Minibinder design against ribosomal silencing factor RsfS

The target is the bacterial ribosomal silencing factor RsfS: MKSLKQFMIDVLEDNKAENIISINVKNKSSITDIMILVSGRSTRHVQSIADNLINKLKKNKIKPLGIEGYSQSEWILIDYGDILIHVMHPDAREFYSIEKLWDESLQSDGLIYQ

The starting minibinder is: NLPRRLFRAAIRILVRIVNGGGLGQAYLNAAKKRLKGIRKELKKIADDADDDDDKEEAKKIYNSVKQVDKLIDLVEKRIKQVEEAAAQ

Here is the predicted structure of the unmutated complex.
């Protein structure tokens, strides 16, 4: 049986999300258990990725606890409790490099933008 | 869980900054002040957990304090960016 994390990753891949990374932060941070970060090619694509993920999970009776940044879609944060999803425009992802907060090995070579 | 809620509030401040066009220095300074408040609250919770000998919980929350320090650095970077744009 597929985990919720893997189901989310599959949906993100189906929607052409780029540079998908998953970080287990359960023992590293208070924020959540898993962070998933992806890039969209444009703010329109970022919004579409978020929409399709939310709709697909809703069909499986899983709803987010909250969403932030949807209107502008430079960075959409989707809160699923133990999993946080970051859907970001590449410029914002590079400038803020939030994955560096938890995984130092990703700072120098883990980010590939299309 | 209070540490989880506090750290999520910190991340949301940064998400709003990224999505907010034309934010001025007054807004960004207020955001930085709020993040410093969150840092202080998290540090107190971590210190209390350490005093109660809950070493793994304390370590996890201290890590969150360090992570909030990095968020503050990011807001300062944005403030410098706004200052440089205004100087042109």
């Amino acid at each position: 049986m597929k985990s919720l994390k893997q189901f989310m990753i599959d949906v993100l891949e189906d929607n052409k999300a780029e540079n998908i990374i998953s970080i287990n932060v359960k023992n590293k941070s208070s924020i959540t258990d898993i962070m998933i970060l992806v890039s969209g090619r444009s703010t329109r694509h970022v919004q579409s990725i978020a929409d399709n993920l939310i709709n697909k999970l809703k069909k499986n009776k899983i709803k987010p606890l909250g969403i932030e940044g949807y209107s502008q879609s430079e960075w959409i944060l989707i809160d699923y409790g133990d999993i946080l999803i970051h859907v970001m425009h590449p410029d914002a992802r590079e400038f803020y490099s939030i994955e560096k907060l938890w995984d130092e090995s990703l700072q120098s070579d883990g980010l590939i933008y299309q | 869980n209070l540490p989880r809620r506090l750290f999520r509030a910190a991340i949301r401040i940064l998400v709003r900054i990224v999505n907010g066009g034309g934010l001025g220095q007054a807004y960004l300074n207020a955001a930085k002040k709020r993040l410093k408040g969150i840092r202080k609250e998290l540090k107190k919770i971590a210190d209390d957990a350490d005093d109660d000998d809950d070493k793994e919980e304390a370590k996890k929350i201290y890590n969150s304090v360090k992570q909030v320090d990095k968020l503050i650095d990011l807001v300062e970077k944005r403030i410098k960016q706004v200052e440089e744009a205004a100087a042109q």

Nothing here rests on a binding measurement; all structures and effects are predicted.

Round 1 makes the binder edits Ile11→Tyr, Lys66→Glu and Gln67→Phe, a predicted loss for binding against the starting design, which is the first reference. Tyr11 reaches beyond target Ile31 to Trp75, Leu77 and Leu84, and hydrogen bonds to target His86. Phe67 stays against target Leu101 and Trp102 but gives up glutamine's hydrogen bonds, which may offset that gain. Position 66 has no lasting contact either way.

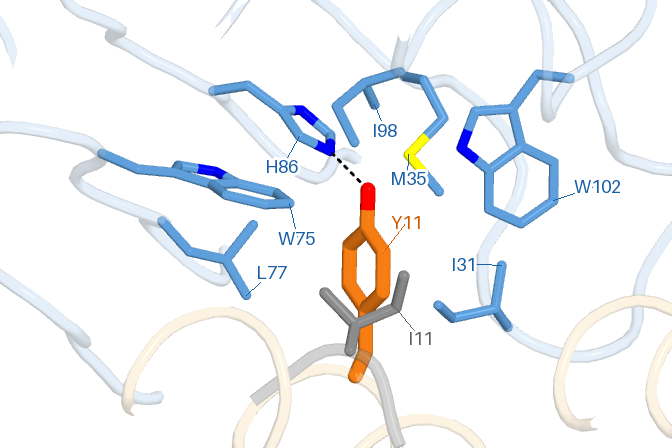
Ile11→Tyr, with the old side chain gray, the new one orange, and target residues including Ile31, Trp75, Leu77 and His86 blue. Here and below, any dashes link polar atoms that lie close in one sampled model; some don't hold up in repeat predictions, and the text doesn't count them.

In round 2, the Phe7→Tyr, Ile17→Ala and Arg78→His variant is predicted to bind less avidly than the reference. Tyr7 keeps target Ile31 but loses Trp102, and Ala17 no longer grazes target Tyr96, although His78 gains a hydrogen bond there. Poorer nonpolar packing along the first helix may outweigh the new bond.

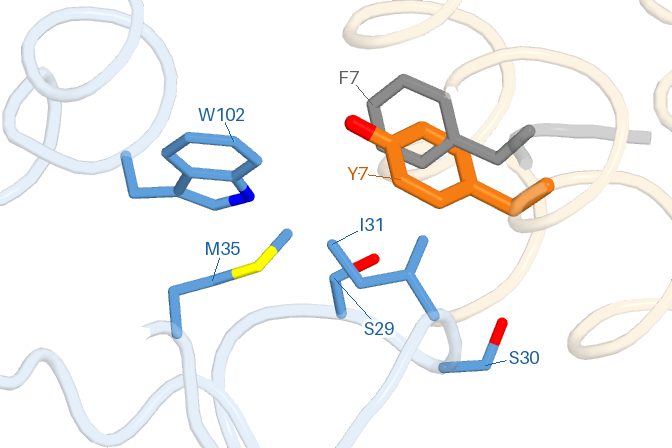
Phe7→Tyr beside target Ser30, Ile31, Met35 and Trp102.

Round 3 pairs Gly37→Ala with Gln67→Phe, which weakens predicted affinity. Position 37, on the second helix, makes no lasting target contact. Phe67 again forfeits hydrogen bonds to target Ser29, Trp102 and the Lys28 backbone. In this setting the ring seems not to repay them, though an indirect effect of Ala37 remains possible.

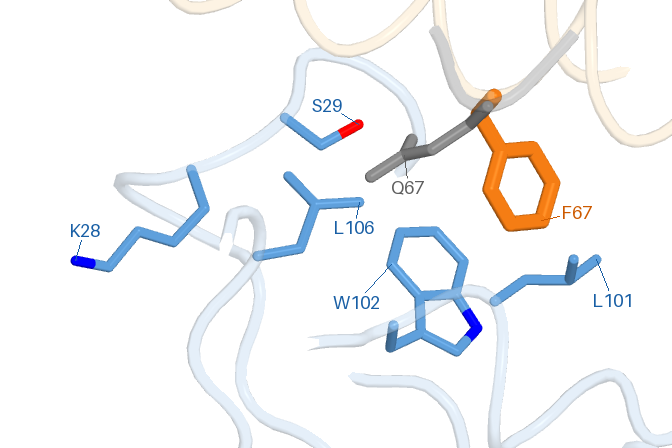
Gln67→Phe among target Lys28, Ser29, Leu101 and Trp102.

With Lys60→Tyr and Leu71→Thr in round 4, the binder is expected to bind less tightly. Position 60 moves from target Asn27 to Asn24 and Val25, while the smaller, more polar Thr71 trades target Leu101 for Tyr96. The binder shifts, and its Arg4 loses salt bridges to target Asp33 and Asp82, so part of the cost may arise far from the edits.

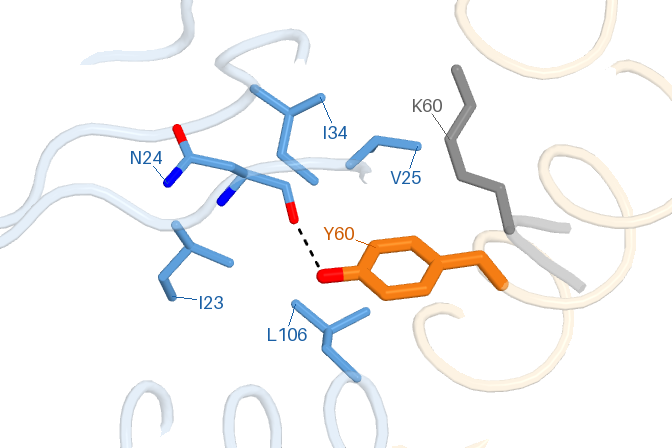
Lys60→Tyr near target Asn24 and Val25, with the old binder laid onto the new pose.

Round 5 combines Ile11→Tyr, Gln67→Phe and Val68→Phe, a predicted gain for binding. Tyr11 leaves target Ile31 for Trp75, Leu77, Leu84 and a hydrogen bond to His86. Phe67 adds target Ile31 and Ile98 to Leu101 and Trp102, and Phe68 reaches target Ile31, which valine did not. The adjacent rings may together bury enough nonpolar surface to repay glutamine's lost bonds, although round 1 also differs at position 66 and so does not isolate Phe68. This design becomes the reference.

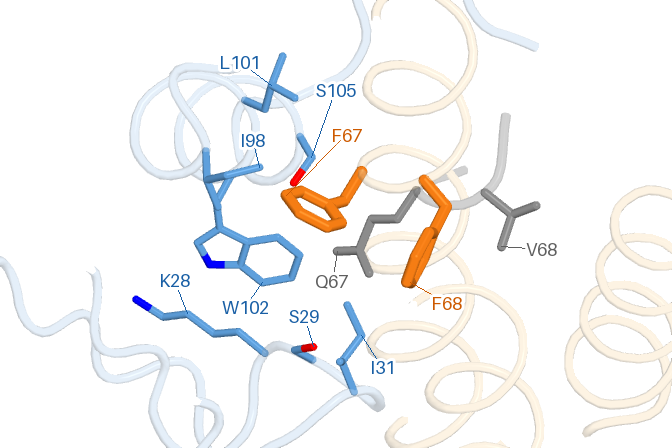
Gln67→Phe and Val68→Phe with target Ile31, Ile98, Leu101 and Trp102.

In round 6, the Glu57→Lys and Lys77→Gln variant is predicted to bind about as well as the reference, which stays in place. Position 57 only brushes target Ser30 with either charge, and Gln77 loosens lysine's contact with target Phe95. Both contacts appear peripheral.

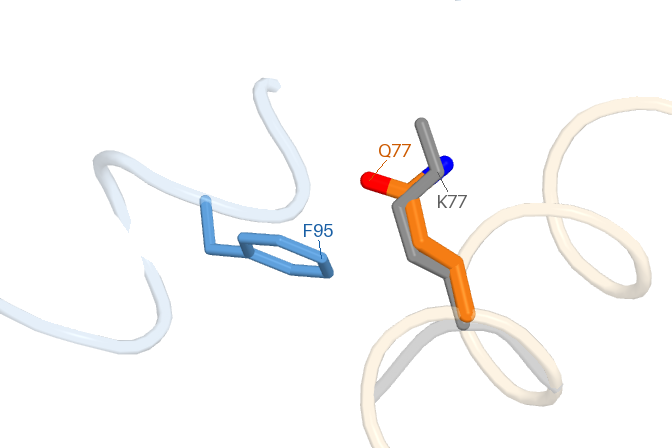
Lys77→Gln beside target Phe95.

Round 7 brings Arg4→Lys, Arg8→Val and Phe67→Ser, which greatly weaken predicted affinity. Lys4 exchanges salt bridges with target Asp33 and Asp82 for a hydrogen bond to the Ser30 backbone. Val8 cannot pair with target Asp79, and Ser67 retains just a trace of contact with target Leu101. The binder shifts, plausibly because charge pairing and hydrophobic packing go at once.

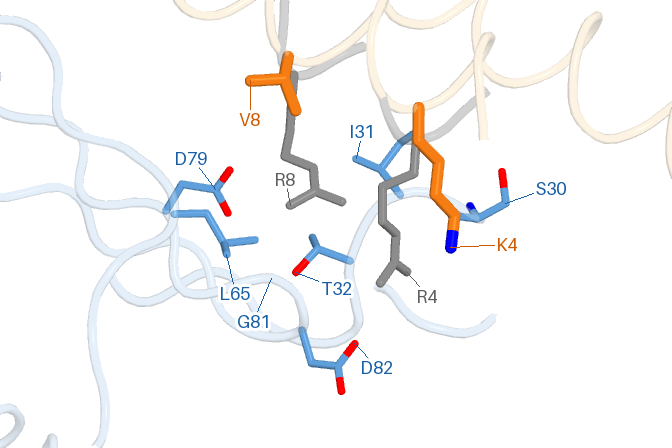
Arg4→Lys and Arg8→Val near target Ser30, Ile31, Asp79 and Asp82.

With Arg4→Lys, Tyr11→Leu and Val75→Ile in round 8, the binder is expected to bind about as tightly, and the reference stands. Here Lys4 holds the salt bridge to target Asp82, though not to Asp33. Leu11 retains only target Leu77, while Ile75 fits more closely against target Tyr96. These edits preserve charge or hydrophobic character, and are either mild or offset one another.

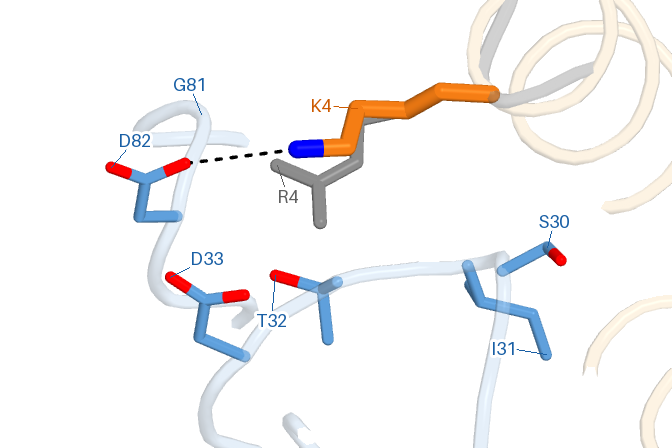
Arg4→Lys with target Ile31, Thr32, Asp33 and Asp82.

Round 9 tries Arg4→Met and Leu71→His, a large predicted loss for binding. In the reference, Arg4 pairs with target Asp33 and Asp82, and Leu71 nestles among target Trp75, Tyr96 and Leu101. The variant cannot be placed reliably, so its contacts are unknown. Removing a charge while putting a polar ring into a hydrophobic patch is a plausible cause.

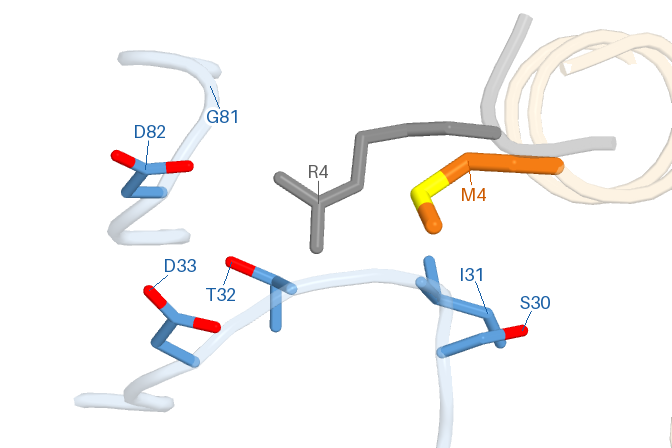
Arg4→Met with target Thr32, Asp33 and Asp82.

In round 10, the Tyr11→Leu, Phe67→Glu and Leu74→Lys variant is predicted to bind less avidly than the reference. Leu11 still meets target Trp75 and Leu77 but cannot hydrogen bond to His86. Glu67 abandons nearly all the ring's contacts, and Lys74 loses target Leu101 while bonding to the backbone of Phe95 and Tyr96. The binder shifts, suggesting that charges suit this nonpolar face poorly.

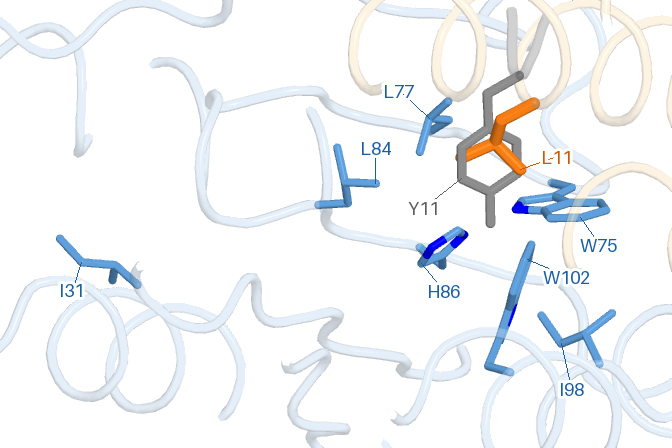
Tyr11→Leu among target Trp75, Leu77, His86 and Trp102.

Round 11 makes Tyr11→Ile, Arg34→Thr and Asp52→Glu, which leave predicted affinity about as is and are not kept. Ile11 touches only target Leu77, and positions 34 and 52 stay off the interface. Tyrosine's wider contacts and its bond to target His86 therefore seem less important than they look.

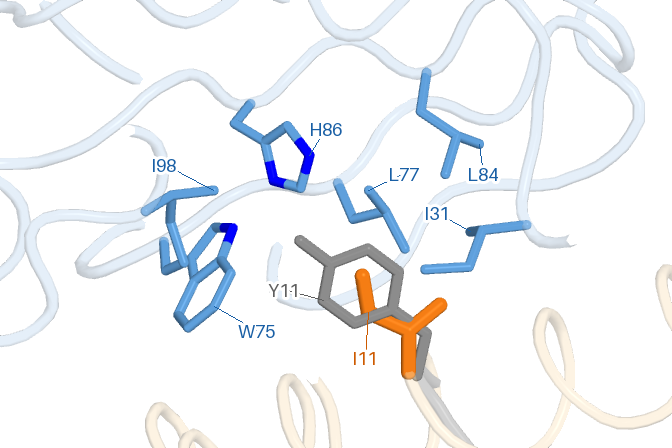
Tyr11→Ile among target Trp75, Leu77, Leu84 and His86.

With Arg16→Lys, Phe68→Leu and Leu74→Ala in round 12, the binder is expected to bind less tightly. Lys16 still touches target Glu68 but loses the salt bridge, Leu68 falls short of target Ile31, and Ala74 keeps target Tyr96 without Phe95 or Leu101. Every side chain shrinks, so lost reach may be the common cause.

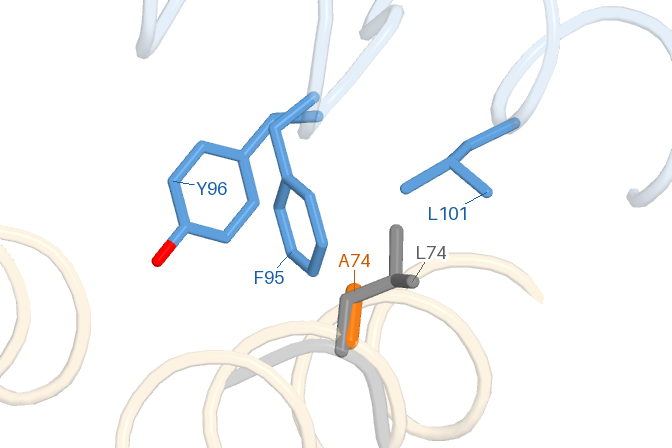
Leu74→Ala beside target Phe95, Tyr96 and Leu101.

Round 13 combines Tyr11→Phe, Arg12→Tyr and Lys60→Ala, a large predicted loss for binding. Phe11 lacks the hydroxyl that bonds to target His86, Tyr12 replaces a salt bridge to target Asp79 with a hydrogen bond, and Ala60 keeps target Asn27 but not Lys28 or Ser29. Since rounds 8 and 11 tolerate losing that hydroxyl, removal of the long, positive side chains is the likelier explanation.

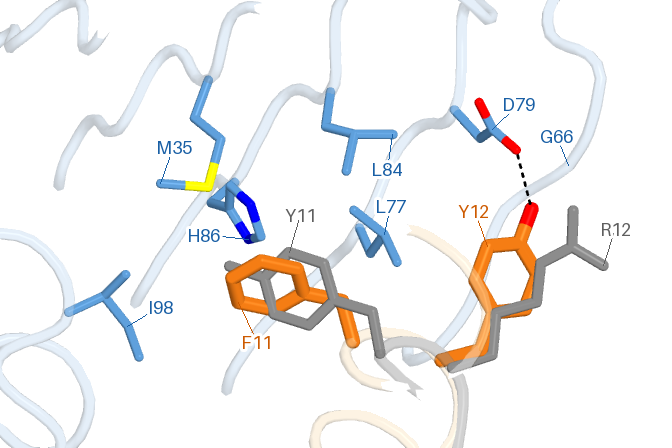
Tyr11→Phe and Arg12→Tyr with target Met35, Leu77, Asp79 and His86.

In round 14, the Phe67→Val and Gln81→Arg variant is predicted to bind less avidly than the reference. Val67 holds target Leu101 and Trp102 but loses Ile31 and Ile98, while position 81 only skims target Phe95 either way. This suggests that size matters at position 67 as well as hydrophobicity.

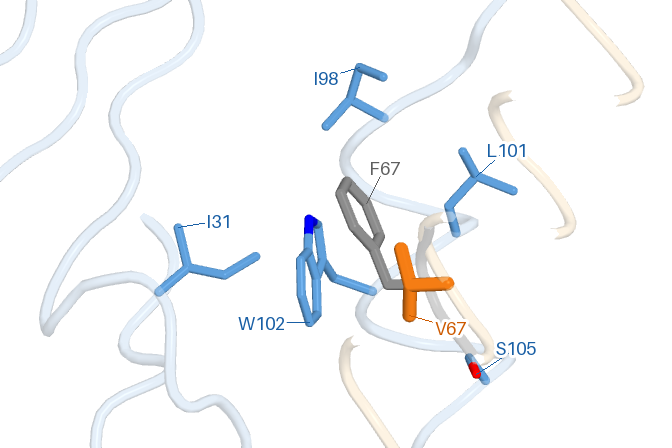
Phe67→Val among target Ile31, Ile98, Leu101 and Trp102.

Round 15 pairs Asp52→Ile with Ser64→Thr, which improves predicted affinity and gives a new reference. Thr64 keeps serine's hydrogen bonds to target Ser29 and the Ser30 backbone, and loop position 52 remains out of contact. Target Ile31 now meets binder Arg8 and Tyr11 in place of positions 64 and 67. The contacts do not clearly explain the gain.

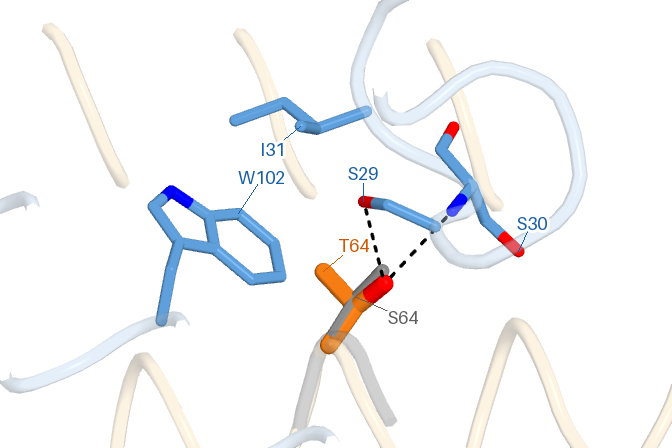
Ser64→Thr beside target Ser29, Ser30, Ile31 and Trp102.

With Gln25→Lys and Lys66→Glu in round 16, the binder is expected to bind about as tightly, and neither edit is kept. Position 25 is off the interface. Glu66 stays against target Ser105 but swaps a hydrogen bond to its backbone for one to target Ser108, apparently an even trade.

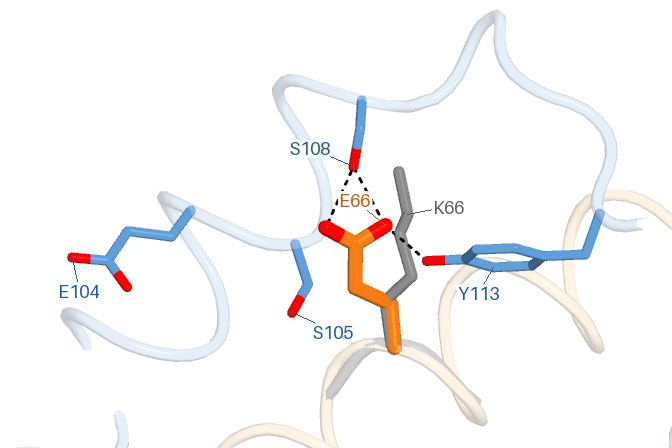
Lys66→Glu near target Glu104, Ser105 and Ser108.

Round 17 tries Pro3→Leu and Asn29→Asp, a predicted non-event for binding that leaves the reference unchanged. Neither binder position engages the target steadily before or after, which fits the result.

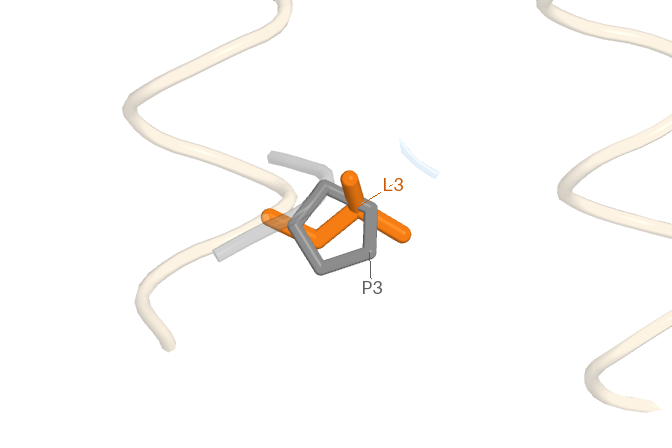
Pro3→Leu, with no target residue close enough to be drawn.

In round 18, the Arg16→Lys, Ile61→Thr and Arg78→Tyr variant is predicted to bind far less avidly than the reference. Lys16 again loses the salt bridge to target Glu68. Position 61 loses its backbone hydrogen bond to target Ser30, and Tyr78 leaves target Phe95 for a glancing contact with Tyr96. Losses at separate sites may add up, but their shares cannot be separated.

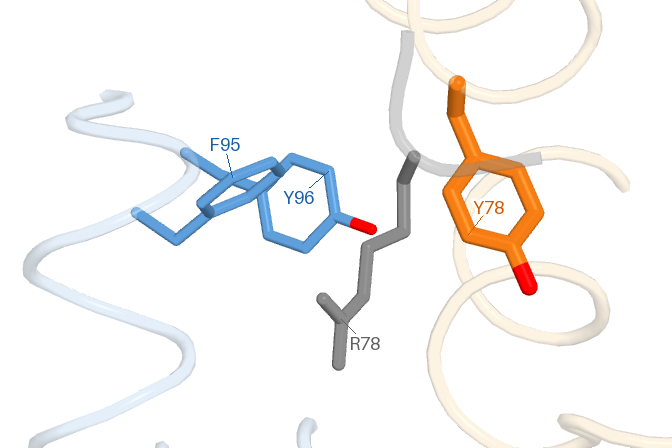
Arg78→Tyr beside target Phe95 and Tyr96.

The best design is that of round 15, which carries Ile11→Tyr, Asp52→Ile, Ser64→Thr, Gln67→Phe and Val68→Phe. It is predicted to bind far better than the start, with a confidently modelled interface.

Its sequence is: NLPRRLFRAAYRILVRIVNGGGLGQAYLNAAKKRLKGIRKELKKIADDADDIDDKEEAKKIYNTVKFFDKLIDLVEKRIKQVEEAAAQ

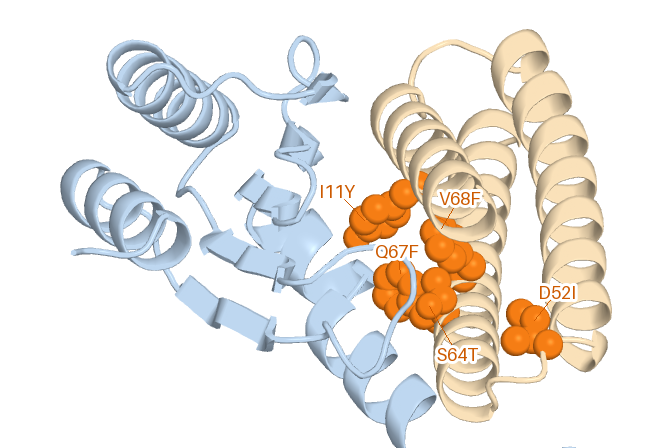
The final complex, with the target pale blue, the binder pale orange and the side chains that differ from the start as orange spheres.

The predictions favor a hydrophobic center formed by the binder's first and third helices. Phenylalanines at 67 and 68 work as a pair, covering target Ile98, Leu101, Trp102 and Ile31, which binder Phe7 also meets. Leucines at 71 and 74 suit the patch around target Tyr96 and Leu101. Position 11, facing target Leu77, appears to accept tyrosine, leucine or isoleucine.

Around that center, the predictions favor positive side chains at binder positions 4, 8, 12 and 16, facing target Asp33, Asp82, Asp79 and Glu68. Arginine is the safest choice, though lysine can be tolerated at 4. The target loop from Asn27 to Ser30 is served by binder Lys60, the Ile61 backbone and a small hydroxyl side chain at 64.

The changes to avoid, each seen only alongside other edits, are removing those positive charges, shortening Arg16, introducing Phe67 without Phe68, and putting smaller or polar residues in place of Phe67, Phe68, Leu71 or Leu74.